The target was a DUF7907 domain-containing protein from Sordariales, possibly a single domain of it.

Target sequence: MRLFLLLTATCDLALAGSSCVPTTSGSYGFRLVVNVTDPSRDLSPSINNLYLNLAHIGPAQNRAIAGPTPGPIFYQNGTSSMSGLSFTTLLTDGGTPPFPEGLTYAQERTDAKGSGIYVSAGSGAQAVKLTRLSNPYSYLTILSEVIGSSFIGCNSTIPYYGEERQFQVINWVTTTRNATGTHLVIPEGCVPLNLVPECAVLEALPPDAKSSHEWAQEVRCYEDVKGVSGWGTVGY

Starting nanobody (VHH), numbered sequentially along the chain: QVQLVESGGGLVQAGGSLRLSCAASGFTVSDNLMYWYRQAPGKEREWVAAIWPDDDRTEYADSVKGRFTISRDNAKNTVYLQMNSLKPEDTAVYYCYVVLEYQYWGQGTQVTVSA

Here is the predicted structure of the unmutated complex.
């Protein structure tokens, strides 16, 4: 019964020392952190608690990857008056002077491992936002016409770097429908994941910036994603 | 709806020149970062050139620097790729490309450089 005691001791709010309760705050800026949702499919080495980071593939054109160093600082772009599903995008400031780079995905699914996730010059994909599930957890979603989706991490090459270098890329898959219902198929060699917000400071822009923080939204984010336990309770 | 239509490809001798055009519709070229990519037979697409909105800033892959020039004509909503000093290894299908809410590709135009 040692596992039973460890589970109750680390997550039970009745115990003194509530270190298993995540610390969250409000912030305009955040980094995205990989939270593996099926540990049995995790990559080797694990991508859990790595950052969404960027691999350069051209001017203001970046492939989303999992990496150990802190990634870009994002902000959720939109207003309460524009808070409909089609008006929220996810942006970061790239370049000098800063230029808006938006999170987007490949429209054509030419890779057997789903659609690639990119961070590229422009406004980004519509309906990319953090969930409003602020207690206990929040995570990134892309709303689409297809019911159900997941981010995934996969081992892959990136053509820009040739065929020898391997990356742990971030992709996106949607459900398919057959006679037995709607299914989310995770490609072989991939692991399903959530992208969770770790609080970061959204720095003021220099006067010559082409980016704007005017419509940046305050979001709930985690102070220390690595310190969070009990992720399974987020999945409802 | 967004469309990109490339033209100007063809067969050319090594050392020769071609000018590719990309006619765009459904968005404004001058407001967006525009790209050329290429794909050689049996290889994956690779970035070639980019032109920034609002100014004349351009960027090139190392393999084409000094030989290729990207430009635009905002009145025609068109992007160009002037390719000089062509080499056999420049043989590829050339694609115009833009990122808006999605990645958009043209259908491509074939460039063949004979030795």
């Amino acid at each position: 019964m040692r596992l039973f005691l460890l589970l109750t001791a680390t997550c039970d709010l009745a115990l003194a020392g509530s270190s298993c309760v995540p610390t969250t705050s409000g912030s305009y800026g955040f980094r995205l952190v990989v939270n593996v949702t099926d540990p049995s499919r995790d990559l080797s080495p694990s991508i859990n608690n790595l950052y969404l980071n960027l691999a350069h593939i051209g001017p203001a054109q970046n492939r989303a990857i999992a990496g150990p160093t802190p990634g870009p600082i994002f902000y959720q772009n939109g207003t309460s008056s524009m808070s409909g599903l089609s008006f929220t995008t996810l942006l970061t400031d790239g370049g000098t002077p800063p230029f808006p780079e938006g999170l987007t995905y490949a429209q054509e699914r030419t890779d057997a491992k789903g659609s690639g996730i990119y961070v590229s010059a422009g406004s980004g994909a519509q309906a990319v936002k953090l969930t409003r599930l602020s207690n206990p957890y929040s995570y990134l979603t892309i709303l689409s016409e297809v019911i159900g989706s997941s981010f995934i991490g996969c081992n892959s090459t990136i053509p820009y770097y040739g065929e020898e270098r391997q990356f742990q890329v971030i992709n996106w898959v949607t459900t398919t429908r057959n006679a037995t219902g709607t299914h989310l198929v995770i490609p072989e060699g991939c692991v399903p994941l959530n992208l969770v917000p770790e609080c970061a400071v959204l720095e003021a822009l220099p006067p010559d910036a082409k980016s704007s923080h005017e419509w940046a939204q305050e979001v709930r984010c985690y102070e220390d994603v690595k310190g969070v336990s009990g992720w399974g309770t987020v999945g409802y | 709806q967004v469309q990109l239509v490339e033209s100007g490809g063809g067969l050319v001798q090594a050392g020769g020149s071609l000018r590719l055009s990309c006619a765009a519709s459904g968005f404004t070229v001058s407001d967006n970062l525009m790209y050329w990519y290429r794909q050689a037979p049996g290889k994956e697409r690779e970035w070639v050139a980019a032109i920034w909105p609002d100014d004349d800033r351009t960027e090139y892959a190392d393999s084409v620097k000094g030989r290729f020039t990207i430009s635009r004509d905002n009145a025609k909503n068109t992007v160009y790729l002037q390719m000089n000093s062509l080499k056999p290894e420049d043989t590829a299908v050339y694609y115009c490309y833009v990122v808006l809410e999605y990645q958009y590709w043209g259908q491509g135009t074939q460039v063949t450089v004979s030795a």

None of the binders described here was made or assayed, and both their structures and their effects on binding are computational predictions.

The first step, L33I in the binder's CDR1, was predicted to be harmless but brought no gain. Leu33 lay against the target's Ala121, and isoleucine made the same contact. The two side chains are equal in size and similarly hydrophobic, so moving the branch point apparently mattered little beside a small alanine. The starting design remained the incumbent, the best design so far and the one to which the next mutation was applied.

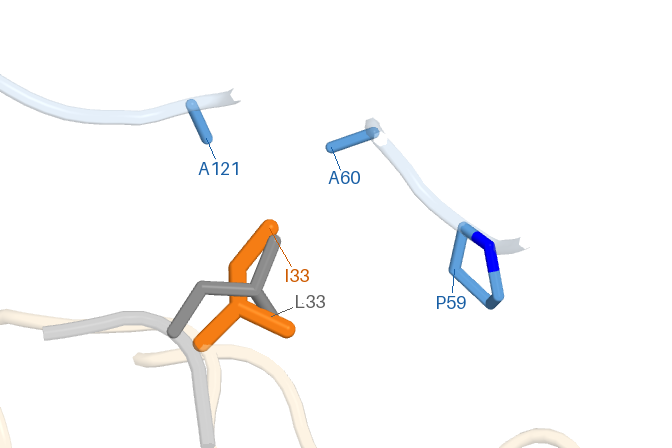
L33I beside the target's Pro59, Ala60 and Ala121, with the old side chain in gray, the new one in orange and target residues in blue. These views use one predicted model apiece and draw its polar contacts as dashes; only those that persist from model to model count as bonds in the text.

Y97F, in CDR3, was also predicted to be neutral. The binder's Tyr97 both rested against the target's Gln61 and formed a hydrogen bond with it. Phenylalanine kept the ring contact but had no hydroxyl for the bond, and a link from the backbone of the binder's Glu101 to the target's Thr104 disappeared as well. That these losses cost nothing evident suggested that the ring mattered more than its hydroxyl. The mutation was not retained.

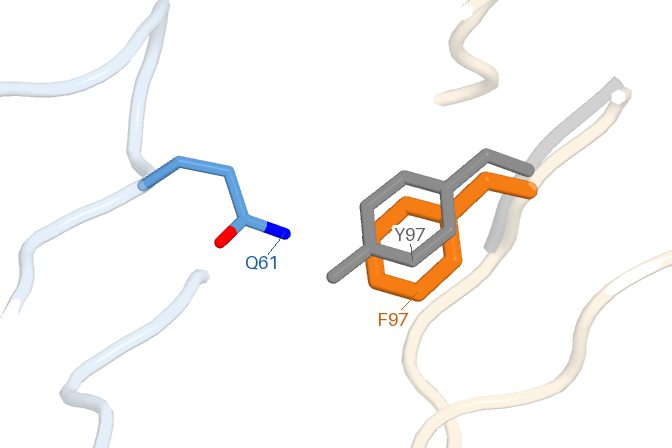
Y97F, shown with Gln61 of the target.

Removing another CDR3 hydroxyl with Y102F left predicted binding essentially unchanged. The binder's tyrosine lay along the target's Tyr105 and Gln107, and phenylalanine preserved both contacts. In this design the position seemed to need only a flat aromatic surface, which either residue could supply. The incumbent kept its tyrosine.

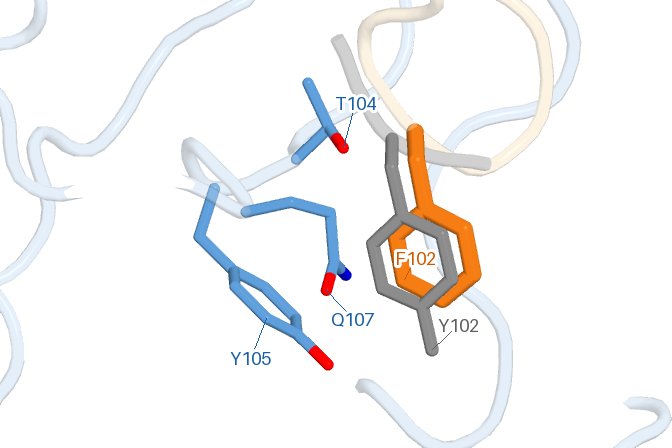
Y102F near the target's Thr104, Tyr105 and Gln107.

In CDR2, D54Y was predicted to be neither helpful nor harmful. The binder's Asp54 had formed a salt bridge with the target's Lys210, whereas tyrosine simply leaned against that lysine, and the binder's Trp52 lost touch with the target's Ala60. An exposed salt bridge often contributes little because water competes for both charges, and a ring laid along the lysine may have been a fair exchange. Asp54 stayed.

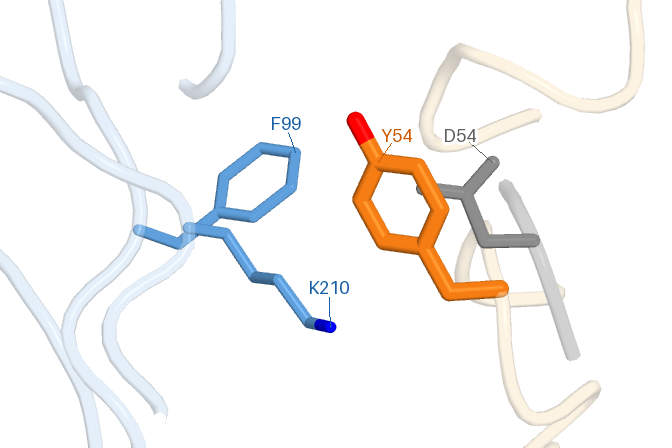
D54Y with the target's Phe99 and Lys210.

Y97R was predicted to be harmful and was discarded. Where the binder's tyrosine had engaged the target's Gln61 through ring and hydroxyl, the arginine variant could not be placed on the target with confidence, so its contacts could not be read. Since phenylalanine had been tolerated here, the likely problem was the replacement of a rigid aromatic ring by a flexible, charged chain.

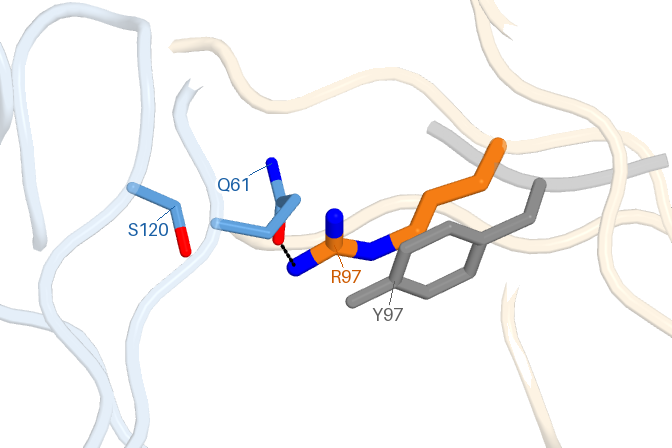
Y97R alongside Gln61 and Ser120 of the target.

The CDR3 mutation Q103Y likewise proved harmful in the prediction. The binder's Gln103 had rested on the target's Ala106 and Tyr118, but with tyrosine in its place no reliable binding arrangement emerged. A bulky, rigid ring may have fitted poorly where a slimmer glutamine could adapt to the surface. The starting design still stood.

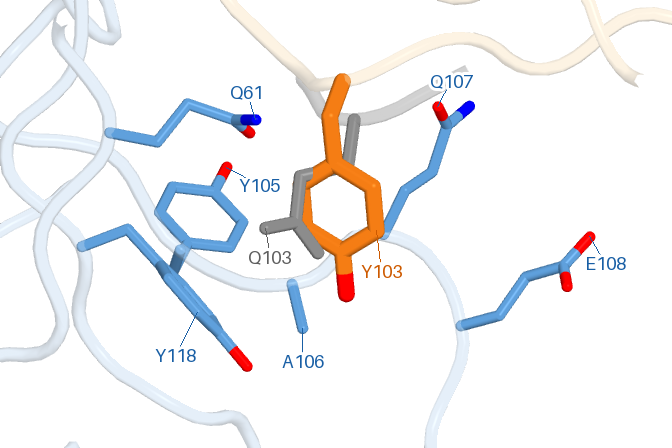
Q103Y among target residues including Ala106, Gln107 and Tyr118.

L33F, back in CDR1, was predicted to be helpful. Leucine had reached only the target's Ala121, while phenylalanine extended to Ala60 and Phe99 as well. The binder's Trp52 gave up its own contacts with those two residues and settled against the target's Pro59. The larger ring probably filled this nonpolar patch more completely than either leucine or isoleucine could, and it offered an aromatic partner to the target's phenylalanine. This design became the incumbent.

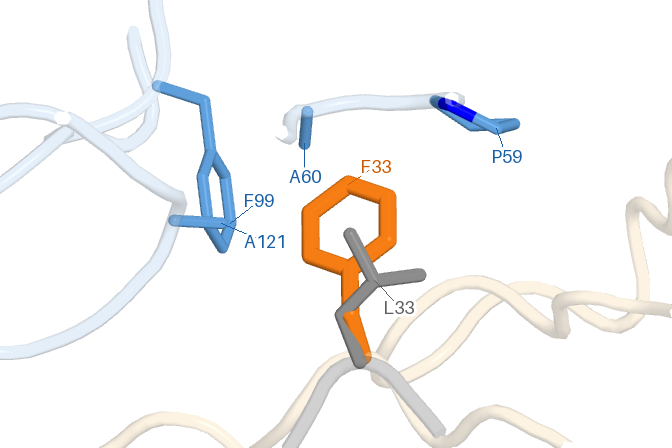
L33F with the target's Pro59, Ala60, Phe99 and Ala121.

On that background, E59I in CDR2 was predicted to be severely harmful. The binder's Glu59 had lain against the target's Pro59, and the isoleucine variant yielded no trustworthy model of the complex. A hydrophobic residue might seem a natural partner for proline, and the original contact did not explain the size of the loss. Possibly glutamate could lay its unbranched stem against the ring while keeping its charge in water, a shape that isoleucine could not copy. Glu59 was kept.

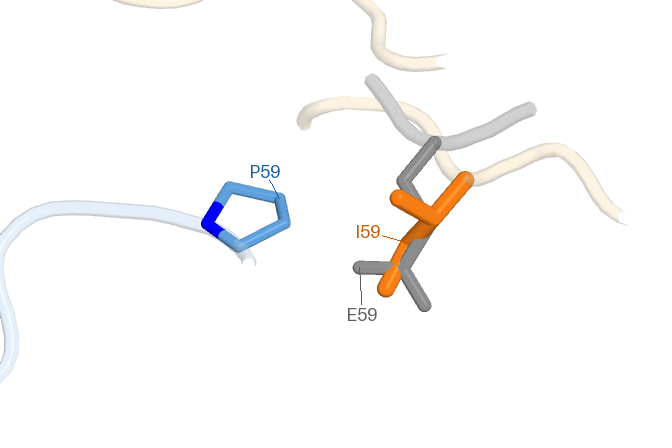
The binder mutation E59I next to Pro59 of the target.

A large predicted loss also followed Y35G, in CDR1. In the incumbent, the binder's Tyr35 pressed against the target's Pro59 and Gln61 and hydrogen-bonded to both, in the case of the proline through its backbone. With glycine, the binder's position on the target became uncertain. Deleting the side chain removed the nonpolar surface and the polar anchor together, and may also have loosened the strand that carried them. The mutation was rejected.

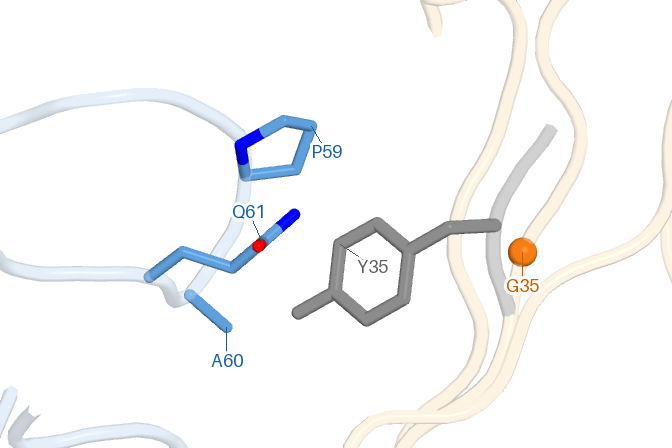
Y35G facing the target's Pro59, Ala60 and Gln61.

F33R was predicted to be very harmful and was set aside. The binder's phenylalanine had covered the target's Ala60, Phe99 and Ala121, whereas arginine gave no dependable docked structure. These target side chains offer nothing to neutralize a positive charge. Taken with leucine and isoleucine, the result suggested that length alone was insufficient at position 33 and that the bulk had to be hydrophobic.

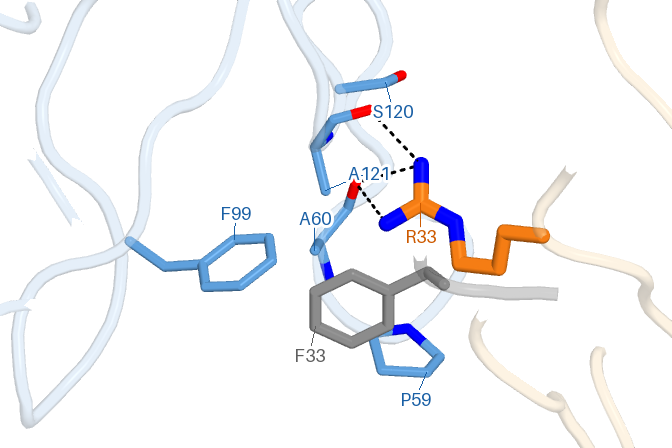
F33R with target residues including Ala60, Phe99 and Ala121.

For L100F, in CDR3, the prediction was a strongly helpful effect. The binder's Leu100 had only grazed the target's Ser123 and Gly124, but with phenylalanine the backbone at this position formed a hydrogen bond to the backbone of Gly124. Because the bond did not involve the ring, the side chain presumably acted indirectly, perhaps by favoring a CDR3 conformation that lay closer to the target loop. The contacts alone did not account for so large a gain. The double mutant L33F/L100F took over as the incumbent.

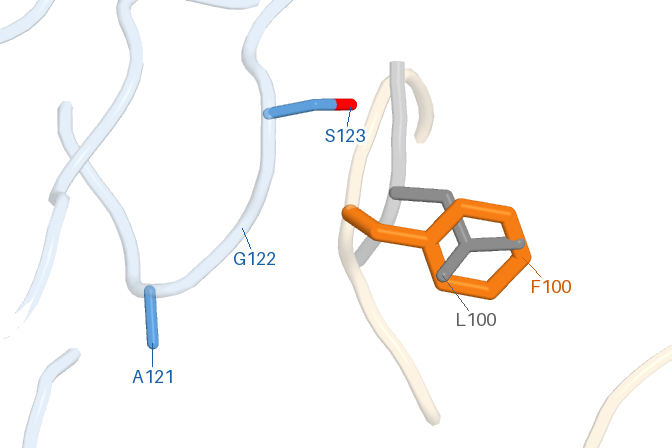
L100F beside the target's Ala121, Gly122 and Ser123.

F100E, at the same position, was predicted to be harmful. The binder's backbone still paired with the target loop, though now at Ser123 instead of Gly124, and the binder's Gln103 lost its contact with the target's Ala106. A backbone bond to this loop was evidently not enough by itself. Glutamate may have held CDR3 in a less favorable register, or paid a price for bringing charge near an uncharged stretch of the target. Phe100 remained.

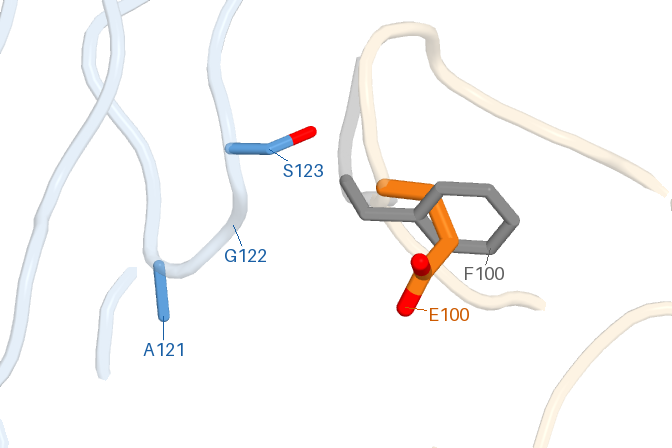
F100E beside the target's Ala121, Gly122 and Ser123.

With Q103F the predicted effect was again harmful. Phenylalanine kept the glutamine's contacts with the target's Ala106 and Tyr118 and added Thr104 and Tyr105, so a broader footprint did not mean a better design, and the contacts gave no direct reason for the decline. As tyrosine had also fared poorly here, the position appeared to prefer a slender polar side chain to an aromatic one. The incumbent retained Gln103.

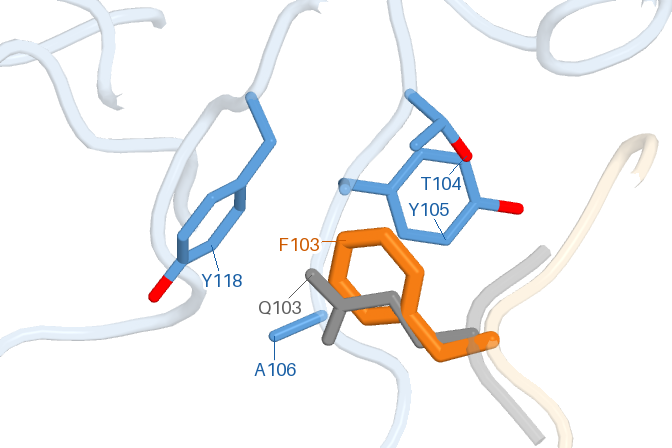
Q103F against Thr104, Tyr105, Ala106 and Tyr118 of the target.

E101N, also in CDR3, was predicted to be helpful. Asparagine made the same hydrogen bonds as glutamate, from the binder's backbone to the target's Thr104 and to the backbone of Ala125. The differences lay at other binder residues: Phe100 gained a backbone pairing with the target's Ser123, and Tyr102 bonded to the backbone of the target's Gln126, although Tyr35 lost its hydrogen bond to the target's Gln61. A shorter, neutral residue plausibly let CDR3 settle more closely along the target loop. L33F/L100F/E101N became the incumbent.

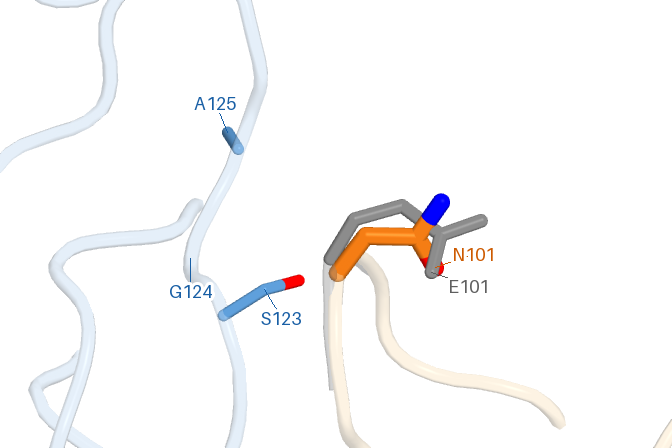
E101N near the target's Ser123, Gly124 and Ala125.

Binding was predicted to suffer badly from V99S. The binder's Val99, in CDR3, had sat firmly against the target's Ser120, while serine made only glancing contact with it and with Gln61, Thr104, Ala121 and Gly122. The binder's Tyr35 recovered its hydrogen bond to Gln61, but this did not compensate. Valine probably plugged a small space among these target residues, which serine left underfilled and occupied by a hydroxyl without a partner. The mutation was dropped.

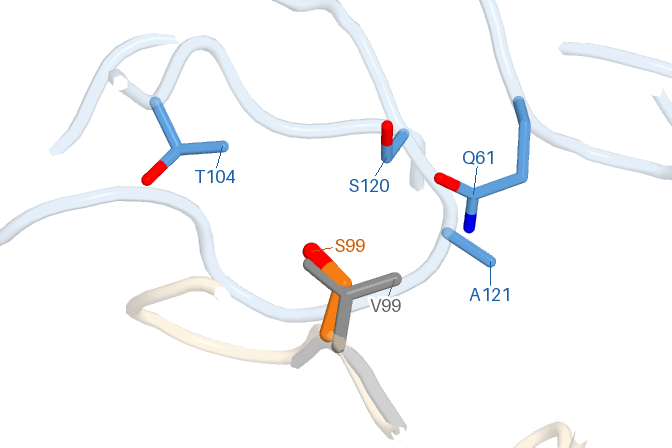
V99S surrounded by the target's Gln61, Thr104, Ser120 and Ala121.

Y102H was predicted to be highly harmful. In the incumbent, the binder's Tyr102 spanned the target's Tyr105, Gln107 and Ala125 and bonded to the backbone of Gln126. Histidine held on to Gln107 alone, forming a hydrogen bond there, and the binder's Asn101 lost its backbone bonds to the target's Thr104 and Ala125. The smaller, more polar ring seemed unable to brace this part of CDR3. Phenylalanine had been tolerated earlier, which pointed to the importance of a large ring, although that step preceded the bond to Gln126. The incumbent was unchanged.

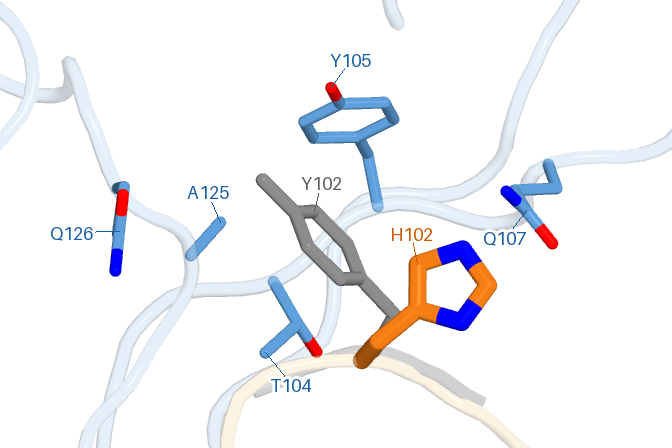
Y102H with the target's Thr104, Tyr105, Gln107, Ala125 and Gln126.

The best design overall was therefore L33F/L100F/E101N, which had a confidently modelled interface and was predicted to bind far better than the starting nanobody.

Final sequence: QVQLVESGGGLVQAGGSLRLSCAASGFTVSDNFMYWYRQAPGKEREWVAAIWPDDDRTEYADSVKGRFTISRDNAKNTVYLQMNSLKPEDTAVYYCYVVFNYQYWGQGTQVTVSA

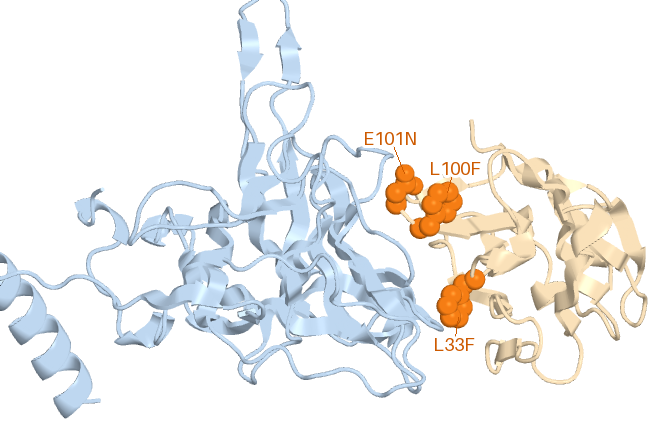
The whole final complex, with the target in pale blue, the binder in pale orange and the side chains changed by L33F/L100F/E101N as orange spheres.

Taken together, the predictions favored a binder that gripped the target in two neighboring areas. The first centered on the target's Pro59, Ala60 and Gln61. The binder's Tyr35, Trp47, Ala50, Trp52 and Glu59 surrounded the proline, while Tyr35, Tyr37 and Tyr97 engaged the glutamine. Here the predictions favored tyrosine at binder position 35, an aromatic ring at 97, glutamate over isoleucine at 59, and a large hydrophobic ring at 33 to cover the target's Ala60, Phe99 and Ala121. The salt bridge from position 54 appeared replaceable.

The second area was the target surface around Thr104 to Gln107, Tyr118 and Ser120 to Gln126, which CDR3 met partly through backbone hydrogen bonds. The favored binder residues were a compact hydrophobic valine at 99, phenylalanine at 100, a short neutral asparagine at 101, a large aromatic ring at 102 and a slim glutamine at 103. The predictions argued against arginine at 33 or 97, glutamate at 100, smaller side chains at 35, 99 or 102, and aromatic bulk at 103, even where that bulk touched more of the target.